Designing a nanobody against FK506-binding protein 1A

The surface this nanobody covers on FK506-binding protein 1A is a pocket lined with aromatic and aliphatic side chains, bordered by a glycine-rich loop and several charged residues. All structures and binding outcomes described here are computed predictions, not experimental measurements.

Target sequence: MTIPQLDGLQIEVQQEGQGTRETRRGDNVDVHYKGVLTSGKKFDASYDRGEPLNFTVGQGQVIKGWDEGLLGMKIGEKRKLTIAPHLAYGNRAVGGIIPANSTLIFETELVGIKGVQKGE

Starting nanobody sequence: EVQLVESGGGLVQPGRSLTLSCAASGFTVDSALMGWYRQAPGKQRELVAAIVSEDAYYADSVKGRFTISRDNAKNSIYLQMNSLRPEDTALYYCAARRPPRLRIYWGQGTQVTVSS

Predicted structure:
């Protein structure tokens, strides 16, 4: 099945996940990540806290590049997402740490989907 | 549930100091981009200082006078405000954002008034 390409979102699978169950809109997921600017400057990493980010996919709780880029993932899968500003924070700076019009790079790992066992 | 509760505001004379506190619940302060914003009457809300990991950012108007800090054990951030000026009069808000999240969580604000 061909997944539609979204302008400004580049997805690179870095590690395959397990099983056949793939993330879809409405799933409650746990995701580890490291976020950097194109300069390489880190602005956040869930690994440093030992706690993944929990959210519901496709509901606008996170930037659009995440809501789209984390679809079709299997538990344990790792993806590198390169996200243009219009799918991230656009022309708004975030707390002086993320400049306006920043492309964001996330290395992500799907830790779990609520109600789904690893290997399904 | 995320909550931010500011305290420490008040009326002070120019040149004096205040320390603002922000206690967080529903998340850990080291897991977020934490910041202090202020809004003076008739003006837009502006970023004053922000902290993530070991990095801090300060607006030019407060550099050298204000210091942001974080205490993970108390799950709190602080703003030490020295050499206060009348121009610092504003409602001060604690804010949290957790990229990649879109939502910004705001406290209720604490008033700082600098007047002789």
């Amino acid at each position: 099945m061909t997944i539609p390409q979204l302008d400004g979102l580049q997805i690179e699978v870095q590690q395959e996940g397990q099983g056949t169950r793939e993330t879809r809109r409405g799933d409650n997921v746990d995701v580890h990540y490291k976020g950097v600017l194109t300069s390489g400057k880190k602005f956040d990493a869930s690994y440093d806290r030992g706690e993944p980010l929990n959210f519901t996919v496709g509901q606008g709780q996170v930037i659009k590049g995440w809501d789209e880029g984390l679809l079709g993932m299997k538990i344990g899968e790792k993806r590198k997402l390169t996200i243009a500003p219009h799918l991230a924070y656009g022309n708004r700076a975030v707390g002086g740490i993320i400049p306006a019009n920043s492309t964001l790079i996330f290395e992500t790992e799907l830790v779990g989907i609520k109600g789904v066992q690893k290997g399904e | 549930e995320v909550q931010l509760v500011e305290s420490g505001g008040g009326l002070v004379q120019p040149g004096r100091s205040l320390t603002l506190s922000c206690a967080a619940s529903g998340f850990t302060v080291d897991s977020a981009l934490m910041g202090w914003y202020r809004q003076a009457p008739g003006k837009q809300r502006e970023l004053v200082a922000a902290i993530v990991s070991e990095d801090a950012y300060y607006a030019d108007s407060v550099k050298g006078r204000f210091t942001i800090s974080r205490d993970n054990a108390k799950n709190s951030i602080y703003l030490q405000m020295n050499s206060l000026r009348p121009e610092d009069t504003a409602l001060y808000y604690c804010a949290a954002r957790r990229p990649p999240r879109l939502r910004i969580y705001w406290g209720q604000g604490t008033q700082v008034t600098v007047s002789s």

Residues are numbered sequentially along each chain, not by an antibody scheme. The binder's CDR3 loop meets the pocket around target Y33, I63, W66, Y89 and F106, while CDR1 and CDR2 lie against the target loop from V94 to I97. Each variant is made from the best design so far and compared with it.

1. Does P100W, in CDR3, compromise binding? Yes, predicted binding is severely compromised. The proline packs against target Y33, L53, V62, I63, W66 and F106, and its backbone hydrogen-bonds to I63 and Y89. With tryptophan, the binder cannot be placed reliably, perhaps because the large ring does not fit a site that suits compact proline. P100 stays.

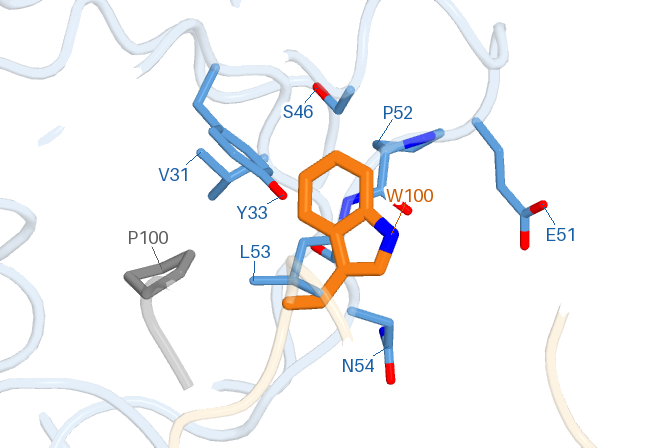
P100W laid onto the earlier pose, with the old side chain gray, the new one orange and target residues, including Y33 and L53, blue. Here and below, any dashes link polar atoms that lie close in one sampled model; the description keeps to bonds found in a majority of the models.

2. If the CDR2 variant Y57G were built, would it beat the best design so far? Probably not; it is predicted to fall short. The tyrosine rests on target G96, and the glycine variant has no dependable pose. Removing the side chain plausibly leaves that part of the target loop uncovered. Y57 stays.

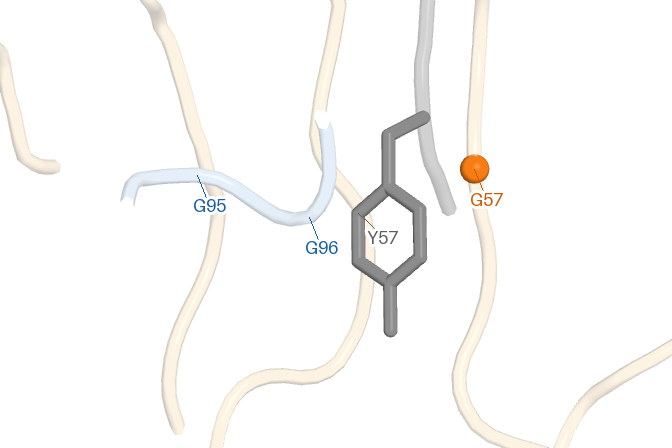
Y57G beside target G95 and G96.

3. What effect do L33Y in CDR1 and Y57G in CDR2 have together? An unfavourable one: modelled binding suffers. Binder L33 covers target V94, G95 and I97, and binder Y57 covers G96, but the new contacts are uncertain. Since Y57G is a setback by itself, this says little about tyrosine at 33. Neither swap is kept.

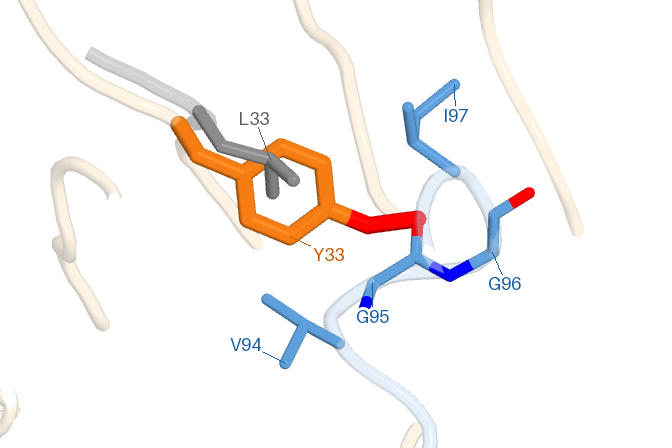
L33Y beside target V94, G95, G96 and I97.

4. Is L33W, paired with P99A in CDR3, favourable or unfavourable? Neither; the prediction looks neutral. Tryptophan keeps target G95 and I97 and hydrogen-bonds to the G95 backbone, but loses V94. Alanine keeps target F43, loses Y89 and I98, and shifts its backbone hydrogen bond from Y33 to D44. Gains and losses may cancel, and the pair is not carried forward.

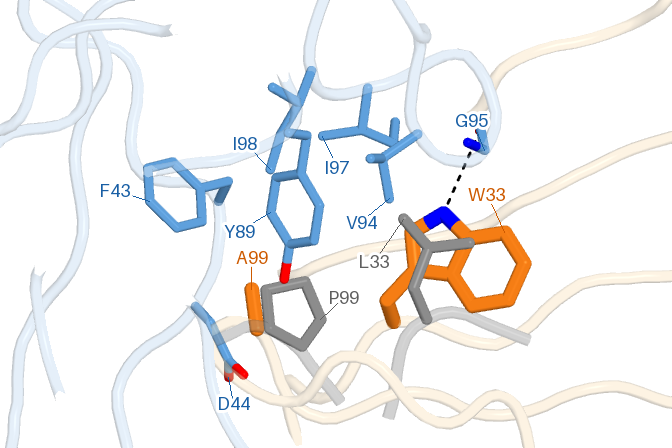
L33W and P99A among target F43, D44, Y89, G95 and I97.

5. Does L102H, in CDR3, compromise binding? Yes, binding is predicted to weaken. Leucine lies against target V62, I63 and Y89 and makes a backbone-to-backbone hydrogen bond with Q61. The histidine variant yields no trustworthy pose, and a polar ring probably suits this greasy patch less well. L102 stays.

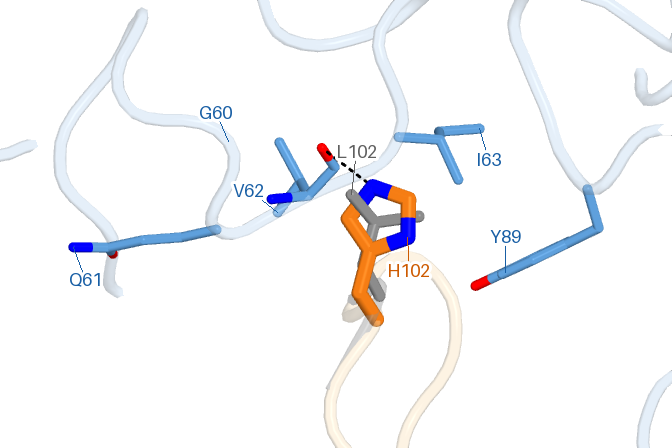
L102H beside target Q61, V62, I63 and Y89.

6. Would a variant with R101K, in CDR3, outdo the best design so far? Most likely, yes, going by the prediction. Both residues pack against target L53, hydrogen-bond to the N54 backbone and bond to Y89 through their own backbone. Binder P100 loses its contact with target V62, but nothing in the contacts explains the gain. R101K is carried forward.

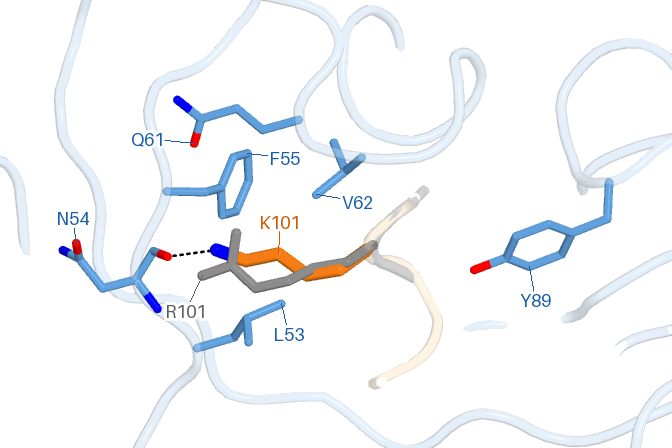
R101K beside target L53, N54 and Y89.

7. How does L33D affect binding? Very unfavourably: predicted binding drops steeply. Leucine covers target V94, G95 and I97, whereas the aspartate variant has no well-defined placement. That stretch offers no positive side chain, so burying a carboxylate against it is probably costly. L33 stays.

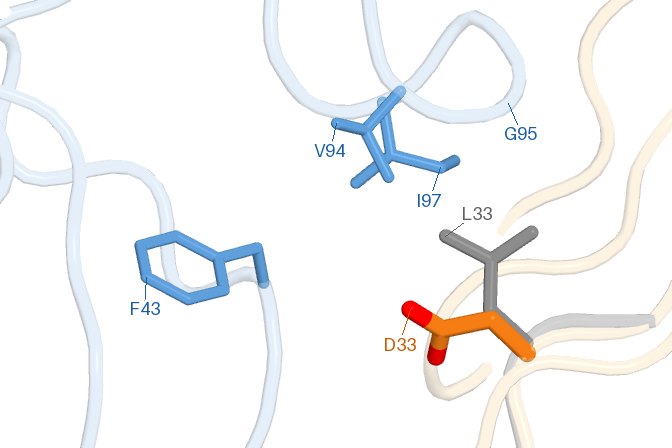
L33D laid onto the earlier pose, near target V94, G95 and I97.

8. Is K101H favourable or unfavourable for binding? Unfavourable, as computed. Histidine keeps target L53, adds packing against Q61 and V62, and hydrogen-bonds to the Q61 backbone. However, it gives up the bonds to target N54 and Y89 that both lysine and arginine make, which suggests that these matter more than the added contacts. K101 stays.

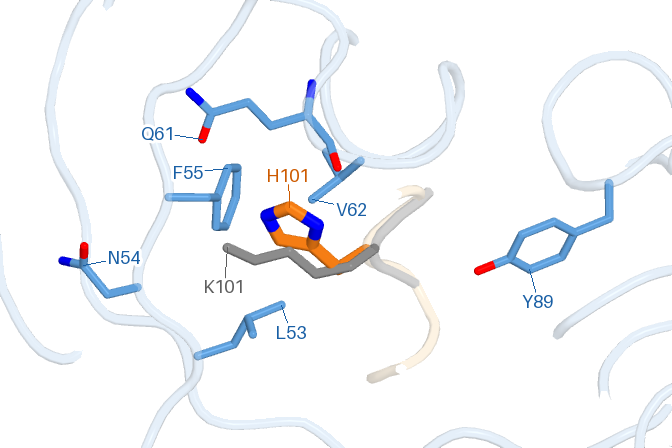
K101H among target L53, N54, Q61, V62 and Y89.

9. Do R97K and R98S, both in CDR3, compromise binding? Yes, the predicted loss is large. Binder R97 touches target V94, while binder R98 lies on target L53, near the like charge of R49. Serine would remove that repulsion but offers little to pack with. The variant cannot be positioned with confidence, and blame cannot be divided between the swaps. Both are dropped.

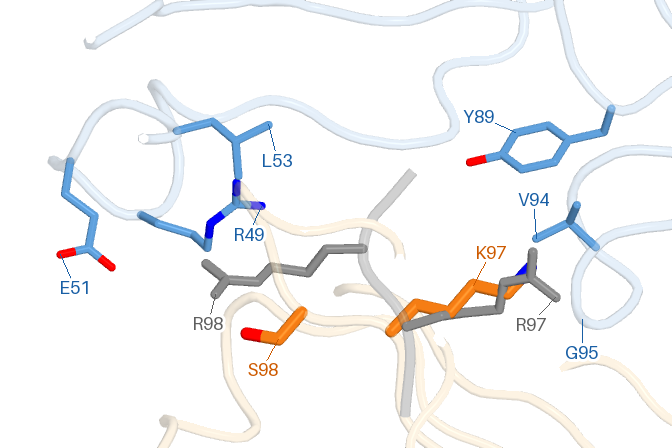
R97K and R98S laid onto the earlier pose, near target R49, L53 and V94.

10. If P99W were built, would it beat the best design so far? Probably not; it is expected to fall far short. Proline nestles against target F43, Y89 and I98, with a backbone hydrogen bond to Y33. No reliable pose emerges with tryptophan, whose rigid double ring may be too bulky for this space. The swap is discarded.

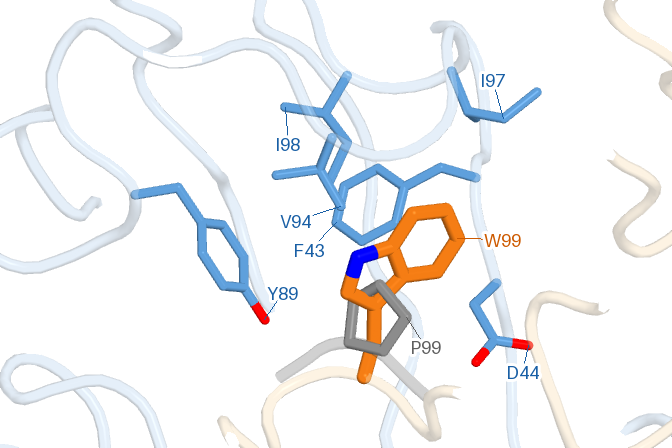
P99W among target F43, Y89 and I98.

11. What do R98D and P100L together do to binding? They are strongly unfavourable in the prediction. Aspartate could in principle attract target R49, but the pair also replaces the proline seated against target W66 and F106, and the new arrangement is uncertain. P100W makes the proline's loss a reasonable suspect, though neither swap is isolated here. Neither is kept.

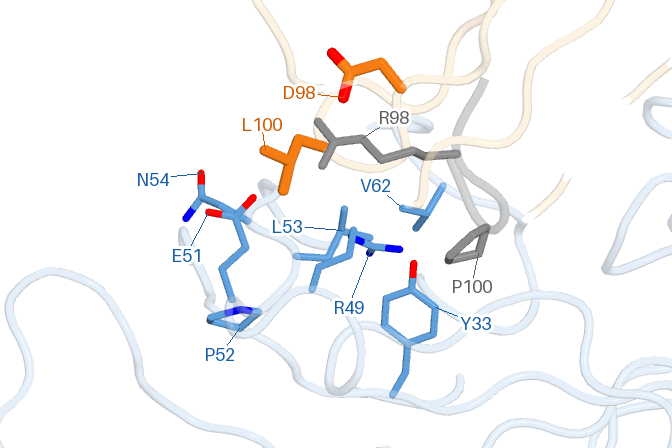
R98D and P100L laid onto the earlier pose, near target Y33, R49 and L53.

12. Is S31D, in CDR1, favourable or unfavourable? Neither; predicted binding is about the same. Like serine, aspartate packs against target R49, and it adds a salt bridge there. It also sits near the negative charge of target D44, so repulsion may offset the attraction. S31 stays.

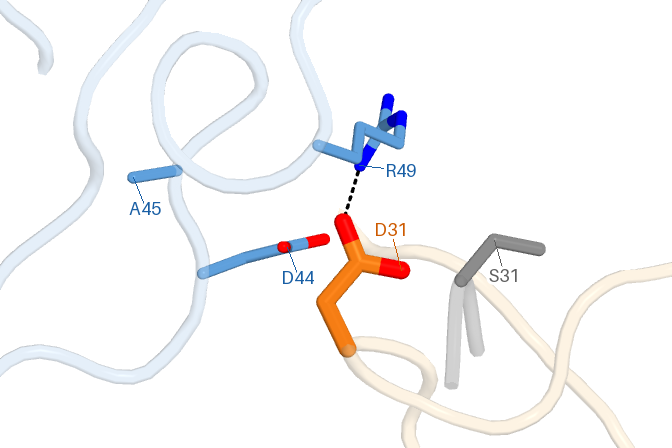
S31D beside target D44, A45 and R49.

13. Does Y57V compromise binding? No, modelled binding is intact, though no better. In the best design so far, tyrosine touches target K41, G96 and I97 and hydrogen-bonds to K41. Valine loses K41 but still covers G96 and I97, so a small branched side chain appears sufficient here. Y57 stays.

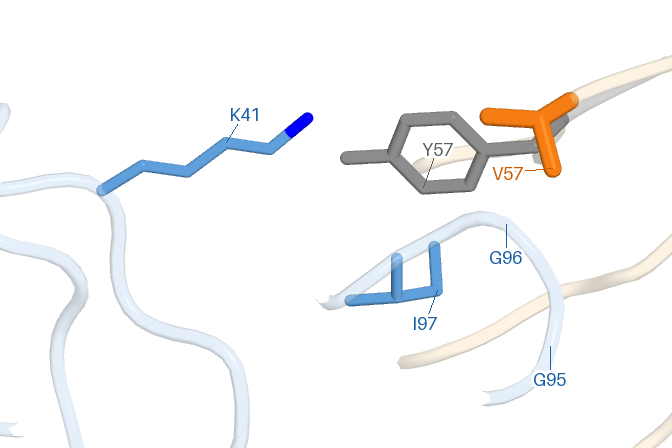
Y57V beside target K41, G96 and I97.

14. Would a variant with D55N in CDR2 and R97Q in CDR3 beat the best design so far? Most likely, yes; predicted binding improves. Binder D55 only grazes target K41, and asparagine has no stable contact. Glutamine merely brushes target V94, where arginine packs, and binder P99 loses target F43. These contacts do not explain the gain, and neither swap can claim it alone. Both are carried forward.

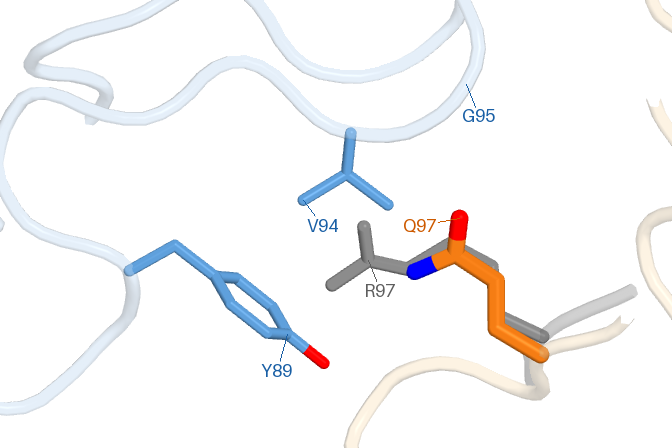
R97Q beside target Y89, V94 and G95.

15. What is the effect of L102I? Neutral: computed binding is essentially unaltered. Isoleucine keeps the backbone bond to target Q61 and the packing against V62 and I63, though it no longer packs against Q61 or Y89. Set beside L102H, this suggests that aliphatic character matters more than exact branching. L102 stays.

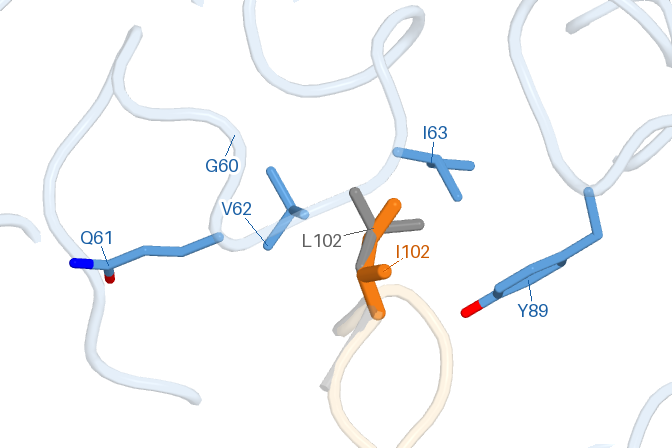
L102I beside target Q61, V62, I63 and Y89.

16. Is P99L favourable or unfavourable? Favourable, by a large predicted margin. Leucine keeps the backbone bond to target Y33 and the contact with Y89, and trades I98 for F43. Elsewhere, binder D30 and N55 gain hydrogen bonds to target R49 and K42 respectively, and binder R98 is no longer close to R49. Leucine may fill this aromatic corner better than proline without tryptophan's bulk. P99L is carried forward.

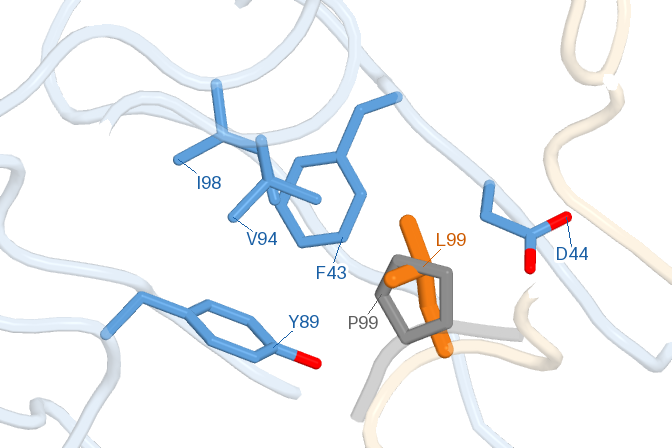
P99L among target F43, Y89 and I98.

17. Do S31Q and P100M together compromise binding? Yes, predicted binding falls sharply. Glutamine keeps target R49 and adds a hydrogen bond to E51. Methionine still reaches target W66 and F106 but loses the backbone bond to Y89, while binder L99 loses its hold on target Y33 and Y89. A disturbed CDR3 is a plausible cause, although the swaps are not tested separately. Both are dropped.

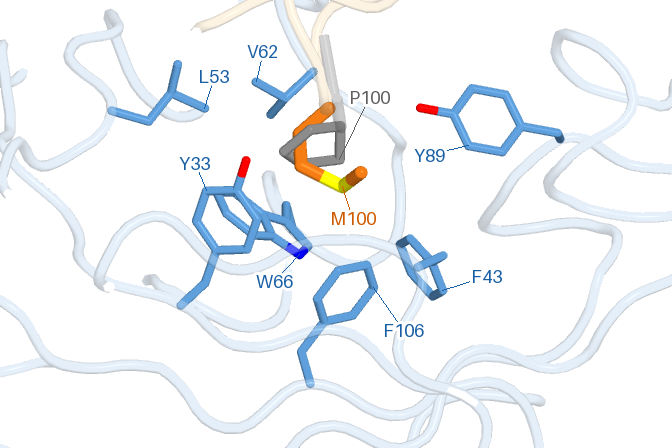
P100M among target Y33, W66, Y89 and F106.

18. If Y57L were built, would it beat the best design so far? Probably not; it is predicted to fall far short. Leucine touches target G96 just as tyrosine does, so the contacts offer no explanation. Valine is tolerated in an earlier design, which argues against a simple need for an aromatic ring. Y57 stays.

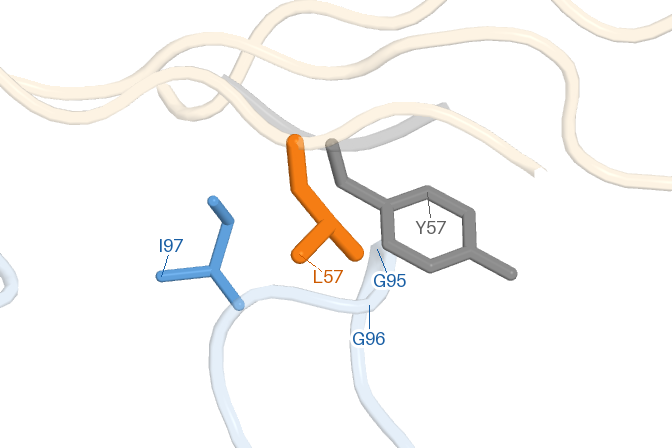
Y57L beside target G95, G96 and I97.

19. How does R98K affect binding? Favourably: predicted binding improves. Arginine now only skims target L53, whereas lysine packs against it. The charge is unchanged, so the benefit may come from lysine's slimmer chain settling more easily onto the target's leucine. R98K is kept.

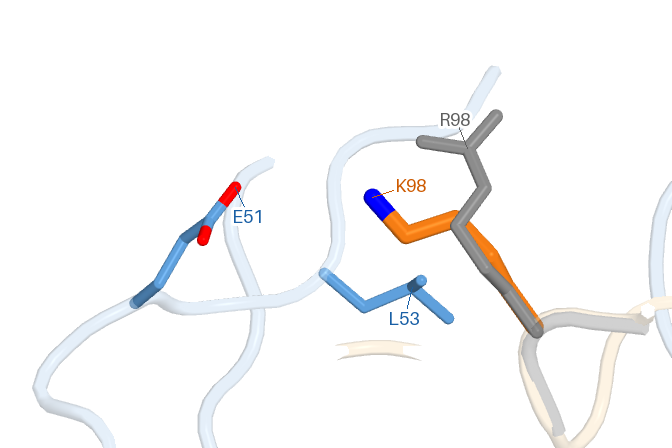
R98K beside target E51 and L53.

The best design overall carries D55N, R97Q, R98K, P99L and R101K. Its interface is modelled with confidence, and it is predicted to bind far better than the start.

Final nanobody sequence: EVQLVESGGGLVQPGRSLTLSCAASGFTVDSALMGWYRQAPGKQRELVAAIVSENAYYADSVKGRFTISRDNAKNSIYLQMNSLRPEDTALYYCAAQKLPKLRIYWGQGTQVTVSS

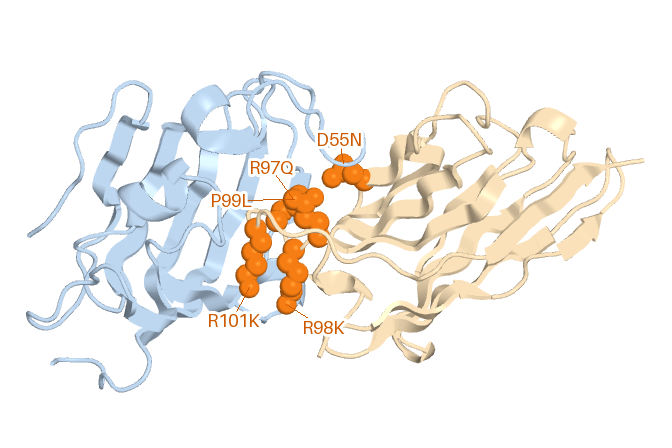
The whole final complex, with the target pale blue, the binder pale orange and the side chains that differ from the start as orange spheres.

What does this target want from a binder? The predictions favour an interface centred on binder positions 98 to 102. Proline at 100 sits against target I63, W66 and F106. Leucine at 99 meets target F43 and Y89, and leucine or isoleucine at 102 covers target V62 and I63. The backbone of this stretch hydrogen-bonds to target Y33, Q61, I63 and Y89. At 98 and 101, both beside target L53, lysine is preferred to arginine.

Around the pocket, the predictions favour a hydrophobic residue such as leucine at binder position 33 and tyrosine at 57 to cover the glycine-rich loop, with valine a possible alternative at 57. Neutral amides at binder 55 and 97 are favoured as a pair, while a salt bridge from 31 brings no clear benefit.

In the binder, the predictions argue against tryptophan at 99, histidine at 101 or 102, aspartate at 33, and glycine or leucine at 57. They also argue for leaving P100 in place, since every variant that replaces it, alone or alongside another swap, is predicted to bind far worse.